# A nanobody against a desulfoferrodoxin domain protein

The nanobody covers a patch of β-strands and neighbouring loops on a desulfoferrodoxin ferrous iron-binding domain-containing protein from Planctomycetota. This surface mixes hydrophobic side chains with charged ones. All structures and changes in binding described here are computed, not measured.

Target sequence: MIAAGPAGAVLLPLFSQTGSQTVMGDVECCAASVLGKLPDNVIYTRDRQGRWKGKAGSHLPVIDVKKSGDKVTLNLKTRHGMSESHYIVRHTVVNGEGQVLGAKTFHWKDEPVSSYEIEIPSSGKARDLFVMSYCNLHDLWLVQTKLEV

Starting nanobody: QVQLQESGGGLVQAGDSLRLSCAASGRTSSVYSMGWFRQAPGKEREFVAGIVLSTGYTHYADFVKGRFTISRDNVKNTVYLQMNSLKPEDTAVYYCAAASRLNVTEREDDYKYWGQGTQVTVSS

Predicted complex (target, then binder):
Amino acid sequence: MIAAGPAGAVLLPLFSQTGSQTVMGDVECCAASVLGKLPDNVIYTRDRQGRWKGKAGSHLPVIDVKKSGDKVTLNLKTRHGMSESHYIVRHTVVNGEGQVLGAKTFHWKDEPVSSYEIEIPSSGKARDLFVMSYCNLHDLWLVQTKLEV
Amino acid sequence: QVQLQESGGGLVQAGDSLRLSCAASGRTSSVYSMGWFRQAPGKEREFVAGIVLSTGYTHYADFVKGRFTISRDNVKNTVYLQMNSLKPEDTAVYYCAAASRLNVTEREDDYKYWGQGTQVTVSS
């Protein structure tokens, strides 16, 4: 009996071969593609509050640091009320390599606080931190900072 | 313990510039952000400017309107407040403060360490 060769799925890379590095067309505009584009303000920061101007104080996570031995605890708080219709959904801490160092998803009856232990970087090194607080009505807020020891 | 020492205050005329300094000493490794507050006679102490020491990120109170600049020298454990275009209403005691936070805060309750203050007087 002839063993048929494996009928492996041939999955061609989509588009990656087309040079997706299209920067603004060198021609005038306007092939504002029917693909559309995402809203300008998807992630909010103290300096980019967009449609949520004035809400940074209640939506940016506050990041307190406590050092004990060779460990650091990051204590996060979002100074925001919690109700079924309007609450802080989640805290997330990510490093510069895209690794999640910690996350907590809240029920609306919770307090919007969380705590994460991380190892202290070697002396003279900095660790990039991307600290996020997500509100169900006022979107995702980000503090970009660094931890040095 | 962290000790903060302000310097550079004094009497100047409206329109002048002045640079305040705040030197931190002691267990400075527990300090992640620093700021300046001020208190005029009969008024509550108010936030002026803050800086995250690891990133150099700065934040200012609205009344500053680009006239003041906070900066840092991490080698000297010192922050500065450059005050330009001074007005009589800038007359106050200026306080340096420090916190164990990785982002700036305008709330004085969030600052654990405080200097003794330095007087700035702006005459018309």
């Amino acid at each position: 009996m002839i063993a048929a060769g494996p009928a492996g799925a041939v999955l061609l890379p989509l588009f990656s071969q087309t040079g997706s590095q299209t920067v603004m067309g060198d021609v005038e505009c306007c092939a504002a593609s029917v693909l559309g584009k995402l809203p300008d303000n998807v992630i909010y920061t103290r300096d980019r509050q967009g449609r949520w101007k004035g809400k940074a104080g209640s939506h940016l996570p506050v990041i307190d640091v406590k050092k004990s031995g060779d460990k650091v605890t990051l204590n996060l708080k979002t100074r925001h009320g919690m109700s079924e219709s309007h609450y802080i959904v989640r805290h997330t801490v990510v490093n510069g390599e895209g690794q999640v160092l910690g996350a907590k998803t809240f029920h609306w009856k919770d307090e919007p606080v969380s705590s994460y232990e991380i190892e202290i970087p070697s002396s003279g090194k900095a660790r990039d931190l991307f600290v996020m607080s997500y509100c169900n009505l006022h979107d995702l807020w980000l503090v970009q900072t660094k931890l040095e020891v | 313990q962290v000790q903060l020492q302000e310097s550079g205050g004094g009497l100047v005329q409206a329109g002048d510039s002045l640079r305040l300094s705040c030197a931190a000493s002691g267990r400075t490794s527990s300090v992640y952000s620093m700021g300046w507050f001020r208190q005029a006679p009969g008024k509550e102490r108010e936030f002026v400017a803050g800086i995250v020491l690891s990133t150099g990120y700065t934040h200012y109170a609205d009344f500053v309107k680009g006239r003041f600049t906070i900066s840092r020298d991490n080698v000297k454990n010192t922050v500065y407040l450059q005050m330009n275009s001074l007005k009589p209403e800038d007359t106050a005691v200026y306080y340096c403060a420090a916190a164990s936070r990785l982002n700036v805060t305008e709330r004085e309750d969030d600052y654990k360490y405080w200097g003794q203050g330095t007087q700035v007087t702006v005459s018309s």

Residues are numbered sequentially along each chain, without an antibody scheme. Each trial mutates the working design, meaning the best nanobody so far, and is compared with it.

## 1. N103T

Asn103, in CDR3, hydrogen-bonds to the backbone of target Pro61 and Ile63 and rests against Ile63 and Val143. With threonine, predicted affinity falls, and the mutation is dropped. The packing survives but the hydrogen bonds do not, probably because the shorter side chain cannot reach the backbone as the amide does.

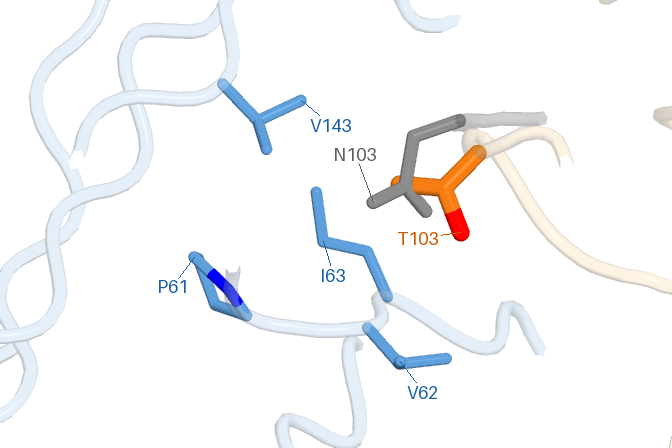
N103T, with the old side chain gray, the new one orange, and target Pro61, Val62, Ile63 and Val143 blue. Here and below, any dashes link polar atoms that lie close in one sampled model; some don't hold up in repeat predictions, and the text doesn't count them.

## 2. Y32F

This mutation removes the hydroxyl of CDR1 Tyr32, which lies against target Val65. Predicted affinity is essentially unchanged, so tyrosine stays. Phenylalanine makes the same contact, suggesting that the hydroxyl adds little.

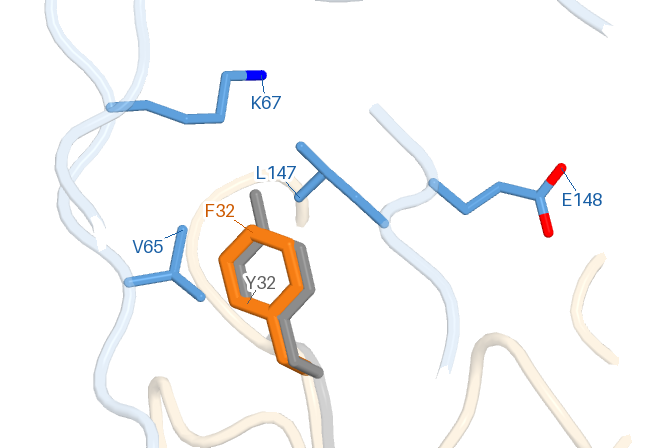
Y32F beside target Val65, Lys67, Leu147 and Glu148.

## 3. S54N

In CDR2, Ser54 hydrogen-bonds to the backbone of target Lys146 and touches Lys146 and Glu148. The predicted effect of asparagine is negative, and serine is kept. The hydrogen bond persists, but packing against Lys146 is lost and the nanobody shifts. Binder Tyr32 gains a hydrogen bond to target Lys67, and binder Arg101 meets target Asp64, yet these apparently do not offset the poorer fit of a larger side chain.

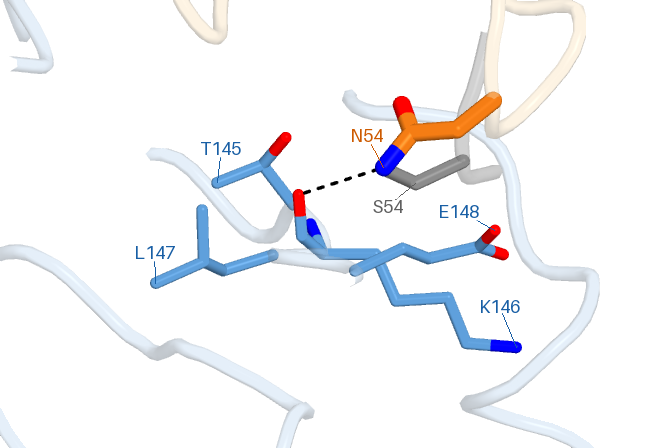
S54N with target residues Thr145 to Glu148.

## 4. S29D

Ser29 of CDR1, which has no stable contact with the target, becomes aspartate. The predicted effect is neutral, and the mutation is not adopted. Aspartate finds no lasting partner either, so its charge presumably lies too far out to matter.

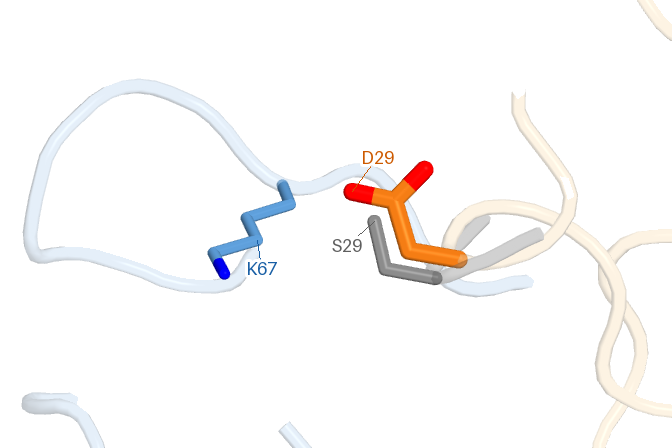
S29D shown with target Lys67.

## 5. N103A

Alanine removes the amide through which binder Asn103 bonds to target Pro61 and Ile63. Predicted affinity falls sharply, and asparagine remains. The variant cannot be placed reliably on the target, but a likely cause is that alanine gives up the hydrogen bonds along with some of the packing that threonine preserves.

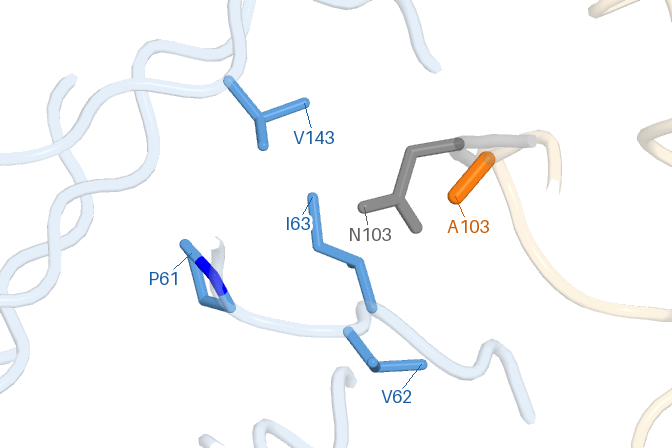
N103A laid onto the working design's pose, near target Pro61, Ile63 and Val143.

## 6. L102M

Leu102 of CDR3 sits among target Ile63, Val65 and Thr145, while its backbone hydrogen-bonds to Ile63 and Thr145. Methionine has a strongly negative predicted effect and is discarded. It keeps these interactions and also reaches target Leu129 and Leu147 in a shifted pose, so the contacts alone do not explain the loss. Branched leucine may fit this hydrophobic site better than a longer, more flexible chain.

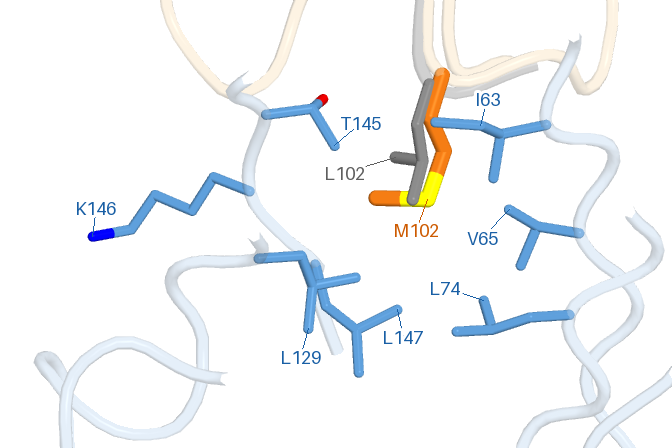
L102M among target Ile63, Val65, Leu129, Thr145 and Leu147.

## 7. V104I

Val104, in CDR3, hydrogen-bonds through its backbone to target Arg46. With isoleucine, one carbon larger, predicted affinity rises, and this variant becomes the working design. The backbone bond is unchanged, but the pose shifts, bringing binder Arg101 against target Ile63 and binder Thr105 against target Val62. The benefit may therefore be indirect, since the new side chain adds no contact itself.

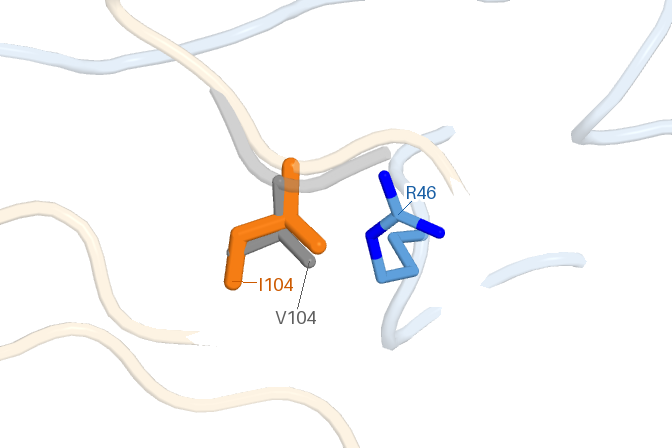
V104I beside target Arg46.

## 8. S54W

Tryptophan replaces binder Ser54, which touches target Lys146 and Glu148 and bonds to the Lys146 backbone. Predicted affinity falls steeply, so serine stays. No dependable model of the complex emerges. Together with the asparagine result, this suggests a site with little spare room.

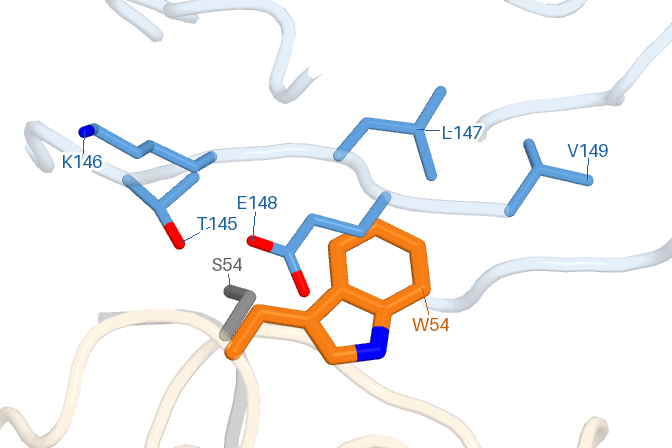
S54W superimposed on the working design's pose, with target residues Thr145 to Val149.

## 9. H59F

In the working design, CDR2 His59 both leans on target Arg46 and hydrogen-bonds to it. The predicted effect of phenylalanine is strongly negative, and histidine is retained. The variant's position on the target is uncertain. A plausible cause is that phenylalanine lacks the ring nitrogen that can accept a hydrogen bond from arginine.

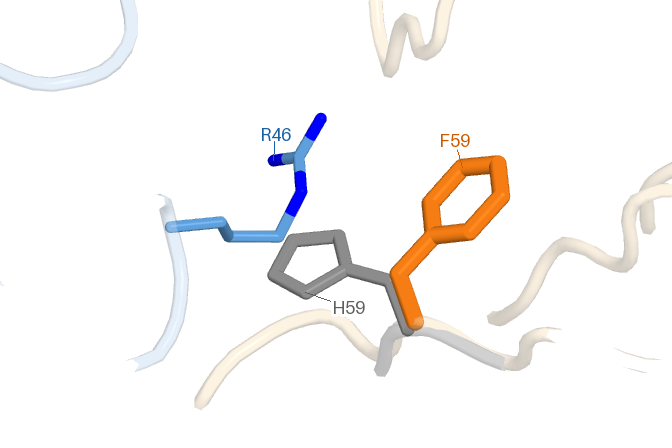
H59F laid onto the working design's pose, beside target Arg46.

## 10. T55N

Thr55 of CDR2 lies against target Thr145 and Lys146. Asparagine leaves predicted affinity about level and is not carried forward. It only grazes target Gln144, Thr145 and Lys146, which implies that close packing here contributes little.

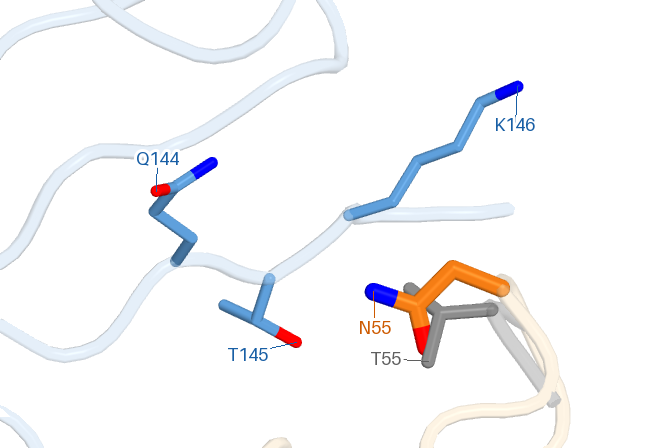
T55N with target Gln144, Thr145 and Lys146.

## 11. R101A

Arg101 of CDR3 contacts target Val62, Ile63 and Asp64 and lies near the positively charged target Arg79. Predicted affinity rises with alanine, and R101A joins V104I in the working design. Alanine merely brushes that strand, and binder Thr105 loses its contact with target Val62. Relief of repulsion between the two arginines probably outweighs the lost packing.

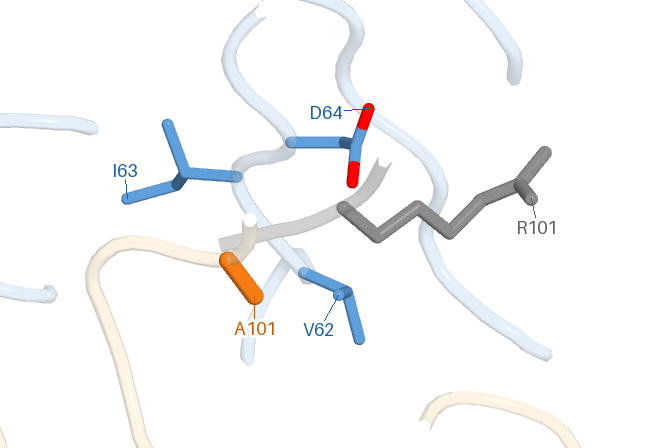
R101A beside target Val62, Ile63 and Asp64.

## 12. Y57H

Tyr57, in CDR2, rests on target Arg46 and Asp47 and hydrogen-bonds to the latter. Histidine makes no appreciable difference to predicted affinity, and tyrosine stays. The smaller ring loses these interactions and only skims target Gln144. The contacts do not account for this tolerance, and the tyrosine's bond may be worth less than it appears.

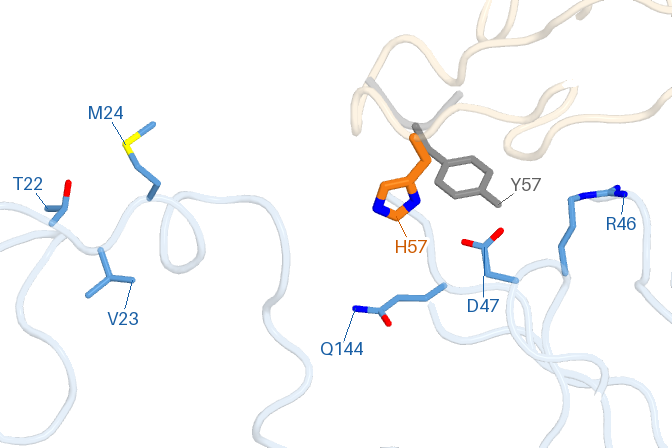
Y57H with target residues including Arg46, Asp47 and Gln144.

## 13. I104V

Binder Ile104, whose backbone bonds to target Arg46, returns to valine, now alongside Ala101. Predicted affinity holds roughly steady, and the working design keeps isoleucine. Valine retains the backbone bond. Isoleucine's earlier advantage may have depended on the packing by binder Arg101 and Thr105, which R101A has largely removed.

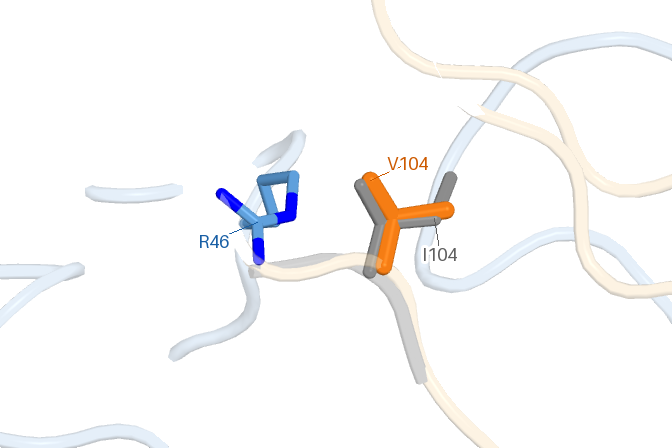
I104V shown with target Arg46.

## 14. N103W

Tryptophan takes the place of binder Asn103, which touches target Ile63 and Val143 and bonds to the backbone of Pro61 and Ile63. The predicted effect is large and negative, and the mutation is rejected. No reliable binding geometry is found. The indole probably neither fits the space nor reproduces the amide's hydrogen bonds.

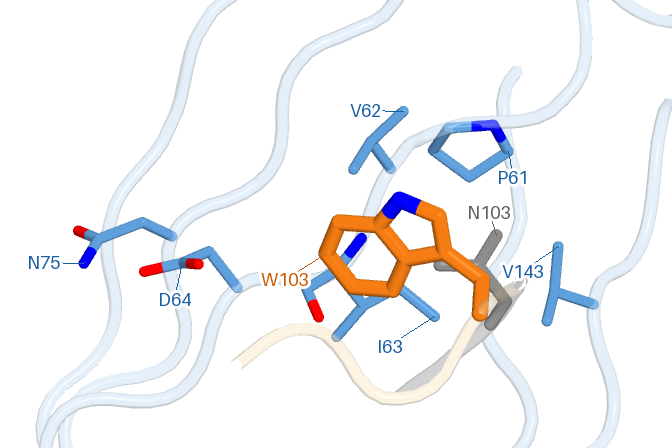
N103W superimposed on the working design's pose, near target Pro61, Ile63, Asp64 and Val143.

## 15. I104G

Glycine removes the side chain of binder Ile104, which meets target Arg46 through its backbone. Predicted affinity falls, so isoleucine remains. The backbone bond survives, and new salt bridges link binder Glu106 to target Arg46 and binder Asp109 to target Arg79. These gains leave the decline unexplained, although glycine may loosen a loop that valine or isoleucine would hold in shape.

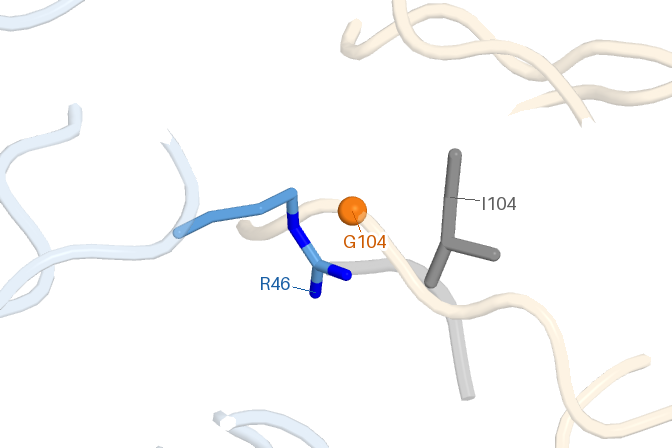
I104G beside target Arg46.

## What the target asks of a binder

The best design overall carries R101A/V104I. Its predicted affinity is far above that of the starting nanobody, and its interface is modelled with confidence.

Final sequence: QVQLQESGGGLVQAGDSLRLSCAASGRTSSVYSMGWFRQAPGKEREFVAGIVLSTGYTHYADFVKGRFTISRDNVKNTVYLQMNSLKPEDTAVYYCAAASALNITEREDDYKYWGQGTQVTVSS

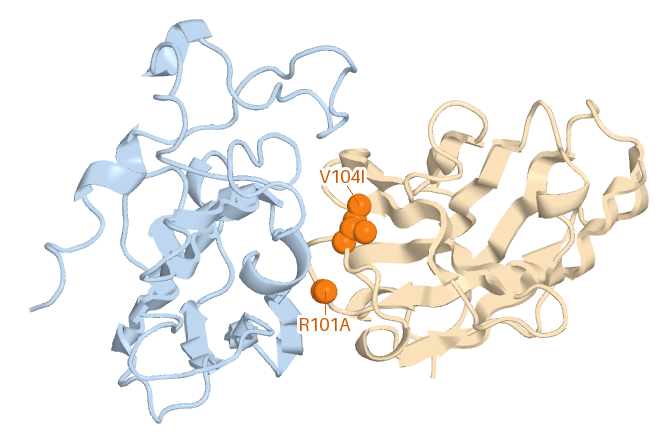
The final complex, with the target pale blue, the binder pale orange and the side chains changed by R101A/V104I as orange spheres.

The predictions favor a CDR3 that pairs with a target strand, backbone to backbone, joining binder Ser100 to target Val65 and binder Leu102 to target Ile63. Leucine is preferred to methionine at 102, where it nestles among target Ile63, Val65, Thr145 and Leu147. At 103, asparagine bonds to the target backbone and outperforms threonine, alanine and tryptophan.

Around this core, the predictions favor a small serine at binder position 54, histidine at 59 to engage target Arg46, and a β-branched residue at 104, where valine and isoleucine are comparable once Ala101 is present. Near target Arg79, which forms a salt bridge with binder Asp110, neutral alanine is preferred to arginine at 101. Binder positions 29, 32, 55 and 57 tolerate the mutations tried, without gain. The changes to avoid, as modelled, are added bulk at 54, a nonpolar ring at 59, a longer flexible chain at 102, loss of the amide at 103 and glycine at 104.